Nanobody mutations against an AraC family regulator from Balneola sp.

The surface covered by this nanobody was mostly helical, with some adjoining loops, and mixed charged, polar and hydrophobic side chains. It belonged to an AraC family transcriptional regulator from Balneola sp., of which the sequence below may be a single domain. All structures and outcomes here were computed, so every statement about binding is a prediction and not a measurement.

Target: MHKIENAVDILGEHITRVTTVAEWAELMGYSSADYFSKKVKTHYGCSPKEIYIQQKIKKIKECLRTSPDDIYYCIARELGFANDTALYKFVNRHTGMCIGSLKRESEKGV

Starting nanobody: QVQLVESGGGLVQVGGSLRLSCVVSGSFPSDANMGWYRQAPGKRREMVADILGLGLPLYAGSVKGRFTISRDNAKKTSYLQMNNVKPEDTGVYYCRLKDGRDYWGQGTQVTVSS

In silico complex, binder last:
Amino acid sequence: MHKIENAVDILGEHITRVTTVAEWAELMGYSSADYFSKKVKTHYGCSPKEIYIQQKIKKIKECLRTSPDDIYYCIARELGFANDTALYKFVNRHTGMCIGSLKRESEKGV
Amino acid sequence: QVQLVESGGGLVQVGGSLRLSCVVSGSFPSDANMGWYRQAPGKRREMVADILGLGLPLYAGSVKGRFTISRDNAKKTSYLQMNNVKPEDTGVYYCRLKDGRDYWGQGTQVTVSS
């Protein structure tokens, strides 16, 4: 069982394969997702869902920064989205940006 | 080469305020997670605050409501605003940058005196 203080780092290392809080809990060695969620909230002061969204967007930006234009469907599938439309909706919902704008933003930090 | 340089540490009275800064030189991905950790003598290094790449702040329970972490990506800088400091806040404060690899500063001493 991993220490709760490492939960965010471990999520980041496995973000392409983790799609639910329950899967994150299992990866950390917890048998109860509810108990894990309480531990995360107590330790970090933030819900597991908020942290997950943050880390997923971070991974999306990494993929966009390093990939040629026009392969968004492939990126979506690698990151566990059903299709590129699901990826676009996720990005828009959680950043307020379209995928092209997010790609341009990701390139500014290099 | 990525280098992290902390500043702003020093002596502060109980109930006072102090602001720590961490400037990153070299590569600075805007989506890197940044954080502040501290270590008191005889204790292991513990998380104080993280600010995730999109700006979500995370705090240890012992500092929530008193400390504020922020980042300025244009200046490649992370800040830790420490308010209402307590004796237990004494320690060496380390800046962390995480983007696949861990980068750590050399630390800055914060001493809270009564």

Residues are numbered sequentially along each chain, not by an antibody scheme. Every mutation was in the binder. Each mutant was built on and compared with the best design so far, called the reference.

Mutant 1. R96M, in CDR3, was disfavored by the calculation. It replaced a positive side chain with a neutral, hydrophobic one. Neither the starting design nor the mutant could be placed reliably on the target, so no contacts were available to explain the difference. The starting design remained the reference.

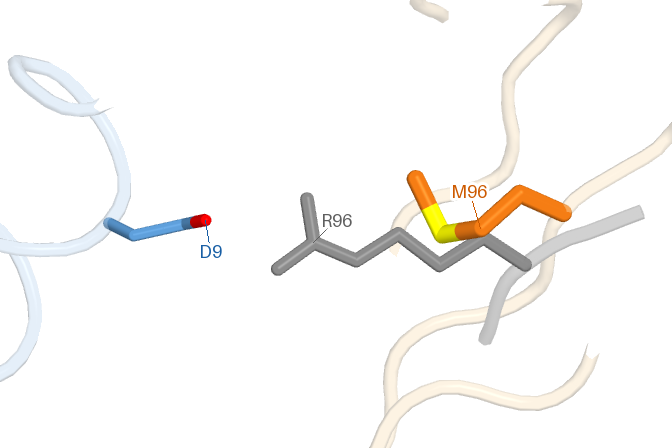
R96M near target Asp9, with the old side chain in gray, the new one in orange and target residues in blue. Throughout, dashed lines are the polar contacts of just the one model drawn; the text follows the consensus of the predictions, so the two can differ.

Mutant 2. P29L, in CDR1, made the modelled interaction stronger. The binder now had a credible pose, in which its Leu29 lay against target Arg65. Leucine can cover the aliphatic stretch of an arginine, but removing proline's constraint on the loop may have mattered as much. The mutation was carried forward.

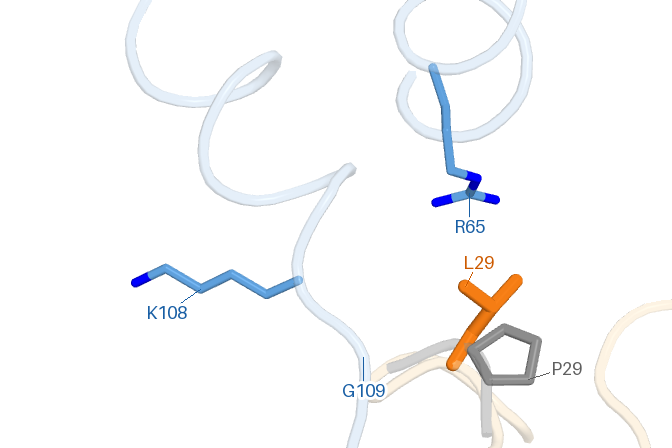
P29L with target Arg65, Lys108 and Gly109.

Mutant 3. R96P was strongly disfavored by the calculation. In the reference, binder Arg96 formed a salt bridge with target Asp9, whereas the proline mutant had no dependable pose. Proline removed the charge and may also have distorted the base of CDR3. Since methionine had fared poorly too, the positive charge probably mattered. Arg96 was kept.

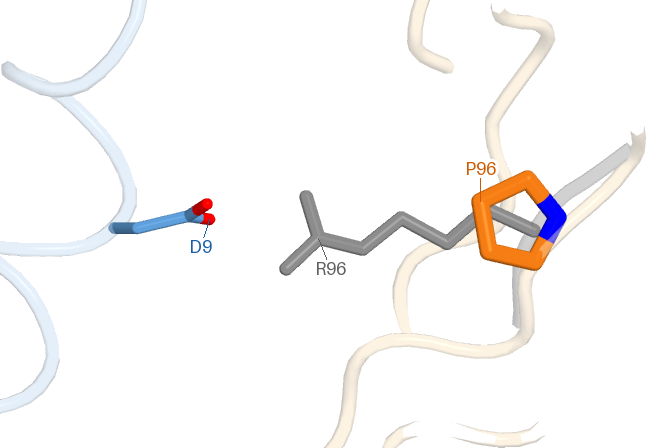
R96P with target Asp9.

Mutant 4. Y59R, at the end of CDR2, was expected to help. Binder Tyr59 had made a main-chain hydrogen bond with target Tyr44. Arginine preserved it and added hydrogen bonds to the backbone of target Thr42 and His43, plausibly because its long side chain could bring donors to exposed carbonyls. Elsewhere, binder Asn33 gained a hydrogen bond to target Gln55 and packing on target Lys58, while binder Lys64 lost its hold on target Gly45. This mutant became the reference.

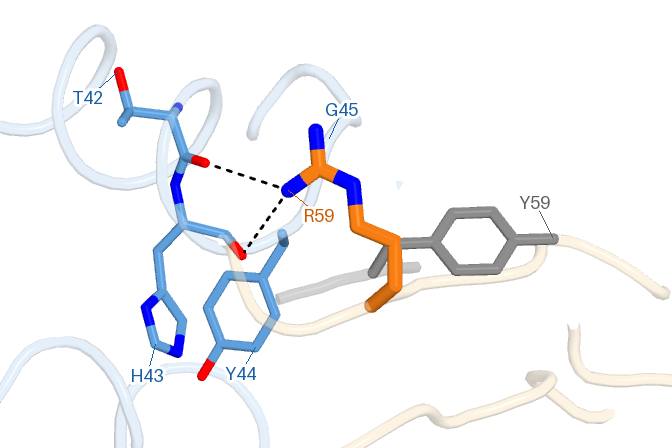
Y59R with target Thr42, His43, Tyr44 and Gly45.

Mutant 5. K98N, in CDR3, left the modelled interaction about the same. Binder Lys98 had formed a salt bridge with target Asp9, while asparagine only grazed target Lys58. Binder Asp31 also gained packing on target Lys61. The lost bridge seemed dispensable, perhaps because it was exposed to solvent or the new packing made up for it. The reference did not change.

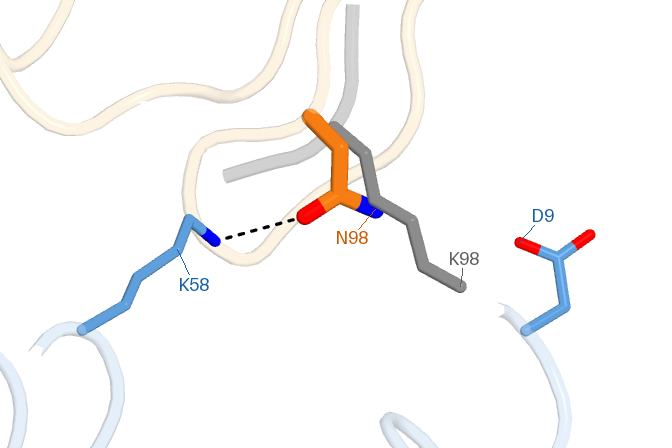
K98N with target Asp9 and Lys58.

Mutant 6. L29S was expected neither to help nor to hurt. Serine replaced leucine's packing on target Arg65 with a hydrogen bond to the same residue, and binder Asp31 traded its salt bridge with target Lys61 for packing. That a small polar residue did as well suggested that the earlier gain owed more to losing proline than to adding hydrophobic bulk. Leu29 stayed.

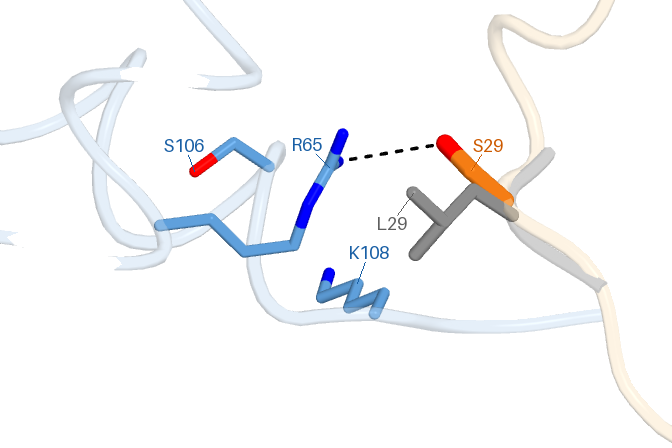
L29S with target Arg65, Ser106 and Lys108.

Mutant 7. L56V, in CDR2, made the modelled interaction much weaker. Binder Leu56 had rested on target Cys46, Glu50, Ile51 and Gln54. The shorter valine still met Glu50 and Gln54 but no longer reached the nonpolar Cys46 and Ile51. Hydrophobic character alone was apparently not enough without leucine's reach, and the mutation was dropped.

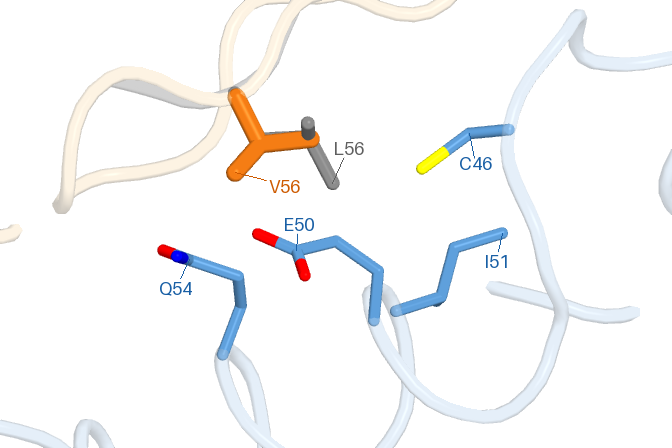
L56V with target Cys46, Glu50, Ile51 and Gln54.

Mutant 8. L29Y+R59Y+K98N was less likely to bind, by the model. In CDR1, binder Tyr29 packed on target Glu107 as well as Arg65. In CDR3, Asn98 exchanged the salt bridge to target Asp9 for a hydrogen bond to target Lys58. In CDR2, Tyr59 lost arginine's hydrogen bonds and only brushed target His43 and Tyr44. Gains elsewhere, including binder Leu58 on target Val8, did not make up the deficit. The earlier comparison at position 59 made that reversion a likely contributor, but the mutations were not separated here. None was kept.

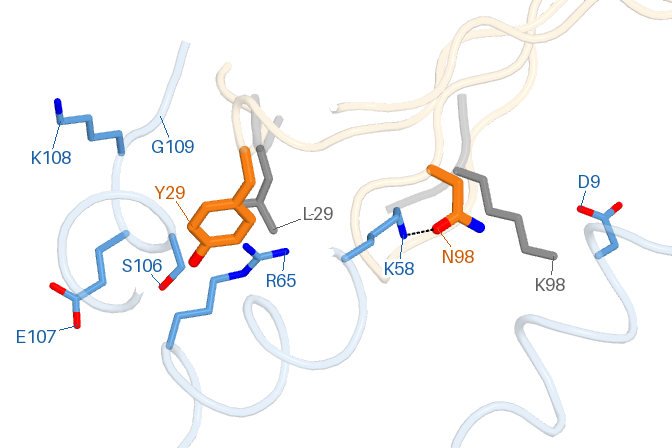
L29Y and K98N with target residues including Asp9, Lys58, Arg65 and Glu107.

Mutant 9. G53A, in CDR2, was favored by the calculation. Glycine had made no lasting contact, whereas binder Ala53 packed on target Lys58 and hydrogen-bonded through its backbone to target Gln54. Binder Asp31 also gained a salt bridge and a backbone hydrogen bond with target Lys58, along with packing on target Lys61. The added methyl group may have filled a small gap and steadied the loop. Ala53 joined the reference.

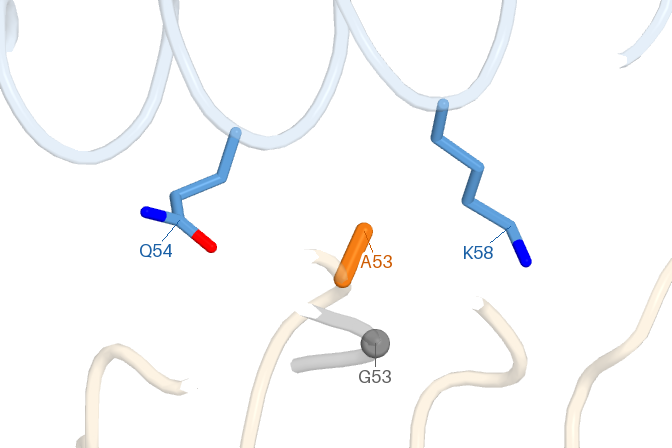
G53A with target Gln54 and Lys58.

Mutant 10. L52A, also in CDR2, was expected to hurt badly. Binder Leu52 had packed against target Ile51 and Gln54, and with alanine the model found no reliable placement for the binder. Trimming the side chain probably left a gap beside the patch that binder Leu56 also covered. Leu52 was retained.

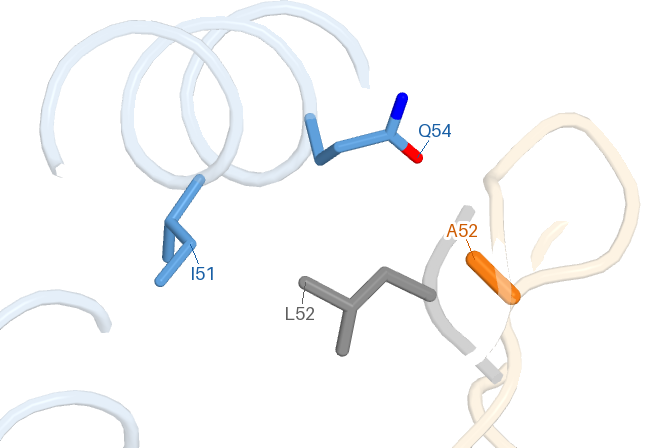
L52A, laid onto the earlier design's pose, with target Ile51 and Gln54.

Mutant 11. L54R, in CDR2, was far less likely to bind, by the model. Binder Leu54 had lain against target Gln54 and Ile57 and made a backbone hydrogen bond to that glutamine. The arginine mutant had no trustworthy pose. A long, charged side chain was presumably a poor match for a site that leucine had covered with hydrocarbon. The reference stood.

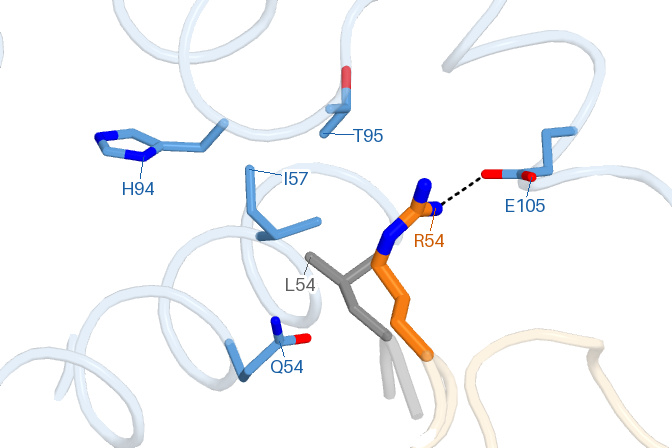
L54R with target Gln54, Ile57, His94, Thr95 and Glu105.

Mutant 12. D99Y, in CDR3, weakened the modelled interaction. Binder Asp99 had only skimmed target Lys58, and tyrosine found no stable partner. The losses lay elsewhere: binder Asp31 gave up its salt bridges to target Lys58 and Lys61, and binder Ala53 its hydrogen bond to target Gln54. Aspartate may have suited this positive region or supported the neighboring loops, but its own slight contact did not explain the result. Asp99 was kept.

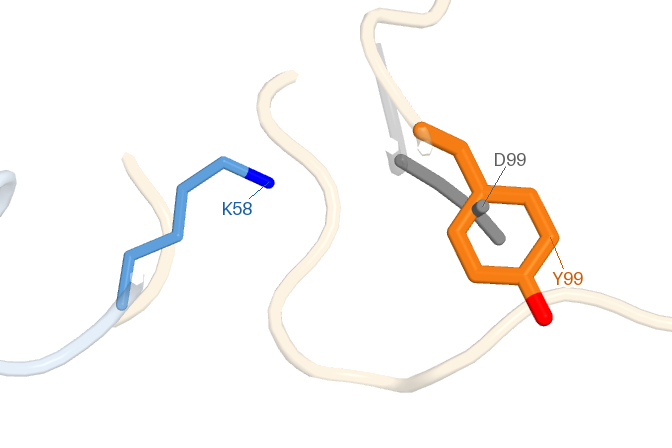
D99Y with target Lys58.

Mutant 13. R59Y, this time alone, was disfavored by the calculation. Tyrosine kept the main-chain hydrogen bond with target Tyr44 but lost the one that binder Arg59 made to the backbone of target Thr42. This mirrored mutant 4 and supported a role for the arginine side chain, which stayed.

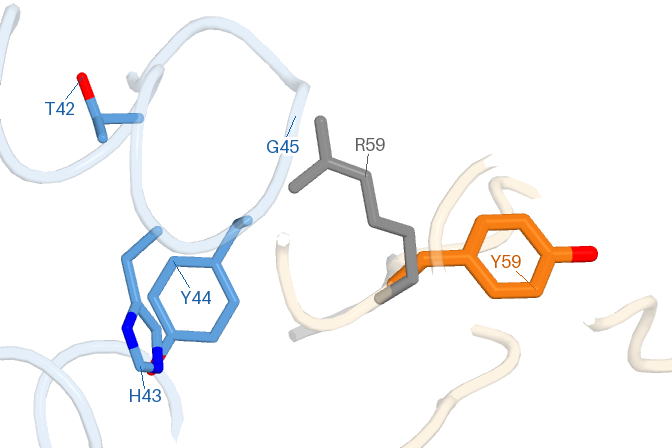
R59Y with target Thr42, His43, Tyr44 and Gly45.

Mutant 14. R59L was expected to hurt. Leucine lost the hydrogen bonds to both target Thr42 and Tyr44 and made only glancing contact with target His43 and Tyr44. With aromatic and aliphatic residues both falling short, this site appeared to prefer a long hydrogen-bond donor. The reference was unchanged.

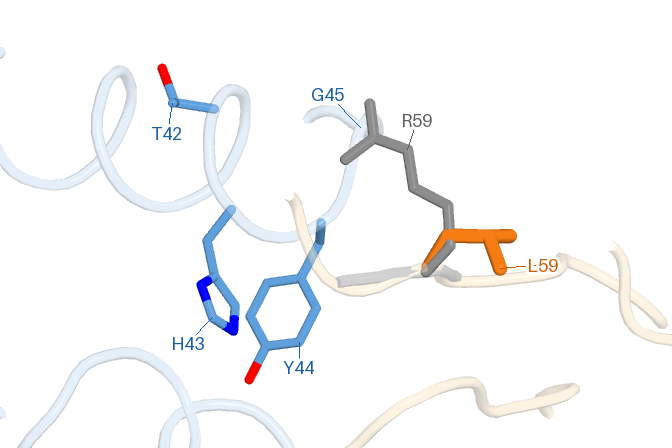
R59L with target Thr42, His43, Tyr44 and Gly45.

Mutant 15. F28Y+P57K+G100R was more likely to bind, by the model. In CDR1, binder Tyr28 kept phenylalanine's packing and main-chain hydrogen bond with target Val110. In CDR2, Lys57 was as marginal a neighbor of target Cys46 as proline had been. In CDR3, Arg100 formed a salt bridge with target Glu62, where glycine had made no consistent contact. Binder Gly55 also gained a backbone hydrogen bond to target Gln54. The new charge pair was a plausible source of the gain, but no mutant isolated it. All three mutations were carried forward.

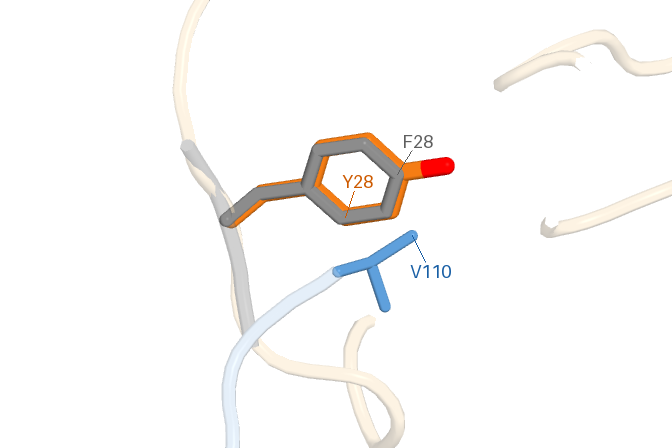
F28Y with target Val110.

Mutant 16. R59Y+K98L+D99Y made the modelled interaction far weaker. Binder Tyr59 lost the hydrogen bonds to target Thr42 and Tyr44, and Tyr99 lost aspartate's faint contact with target Lys58. Leu98 kept the backbone hydrogen bond to target Lys58 that lysine made in this reference. Binder Asp31 also lost its salt bridge to target Lys61, and binder Leu52 its packing on target Ile51. R59Y and D99Y had each been disfavored alone, so their costs may have added up, while the effect of K98L remained unknown. The set was discarded.

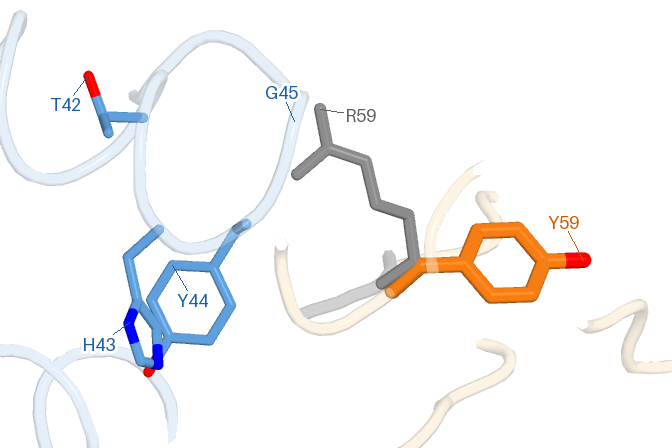
R59Y with target Thr42, His43, Tyr44 and Gly45.

Mutant 17. L54Q was heavily disfavored by the calculation. Glutamine kept leucine's backbone hydrogen bond and its packing on target Gln54 and Ile57, yet the surrounding interface loosened. Binder Asp31 lost its salt bridge to target Lys61, binder Leu52 its packing on target Ile51, and binder Ala53 its hydrogen bond to target Gln54. A polar amide beside an isoleucine probably carried a desolvation cost and seated the loop less well. Leu54 stayed.

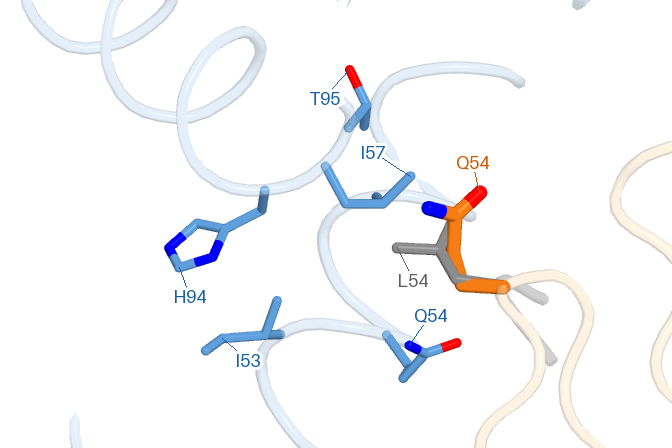
L54Q with target Ile53, Gln54, Ile57, His94 and Thr95.

Mutant 18. L54R, now on the updated reference, was expected to hurt severely. This time a pose was obtained. Arginine left target Gln54 and Ile57, packed on target Thr95 and formed a salt bridge with target Glu105, while coming close to the like charge of target Lys61. Binder Asp31 gained packing on target Lys58 but lost its bridge to Lys61, and binder Asn33 and Leu52 lost packing on target Lys58 and Ile51, respectively. The new salt bridge apparently could not replace leucine's fit, and the mutation was not kept.

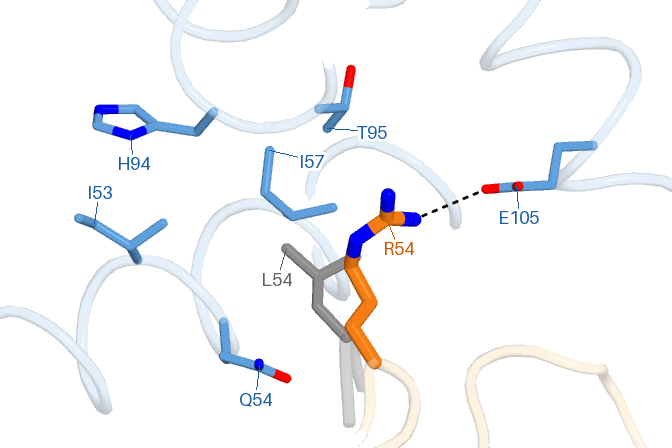
L54R with target residues including Gln54, Ile57, Thr95 and Glu105.

Mutant 19. L54Y left the binder much less likely to bind, by the model. Tyrosine kept the backbone hydrogen bond to target Gln54 and the packing on target Ile57, and extended to pack on target Thr95 and hydrogen-bond to target Glu105. It no longer packed on Gln54, however, and binder Asp31, Leu52 and Ala53 lost the same contacts as with glutamine. Taken together, the substitutions suggested that this site needed a compact, nonpolar side chain. The reference was retained.

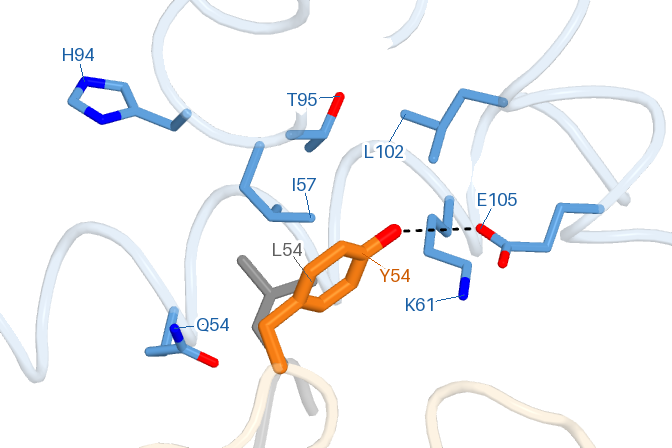
L54Y with target residues including Gln54, Ile57, Thr95 and Glu105.

The best design overall was mutant 15, which differed from the start by F28Y+P29L+G53A+P57K+Y59R+G100R. It was far more likely to bind than the starting nanobody, by the model, and its interface was predicted with confidence.

Final nanobody: QVQLVESGGGLVQVGGSLRLSCVVSGSYLSDANMGWYRQAPGKRREMVADILALGLKLRAGSVKGRFTISRDNAKKTSYLQMNNVKPEDTGVYYCRLKDRRDYWGQGTQVTVSS

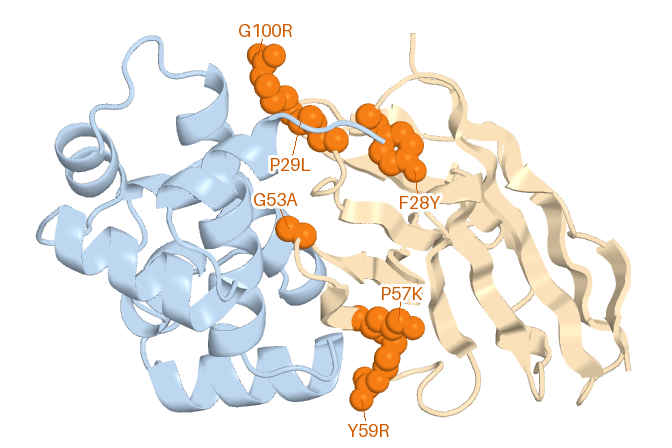
The whole final complex, with the target in pale blue, the binder in pale orange and the side chains that differ from the start as orange spheres.

For this target, the predictions favored a hydrophobic CDR2 spread over target Cys46, Ile51, Gln54 and Ile57. Leucine was preferred at binder positions 52, 54 and 56, with alanine at 53 against target Lys58. Around that core they favored arginine at binder position 59 for the backbone near target Thr42, arginine at 96 for target Asp9, and aspartate over tyrosine at 99. Binder Asp31 paired with target Lys61 and Arg65, and Arg100 with target Glu62, though neither was tested alone. Binder position 29 accepted leucine or serine, and 98 tolerated asparagine. The changes to avoid, by the model, were shortening Leu52 or Leu56, putting a polar, charged or bulky residue at 54, replacing Arg59 or Arg96 with an uncharged side chain, and leaving proline at 29.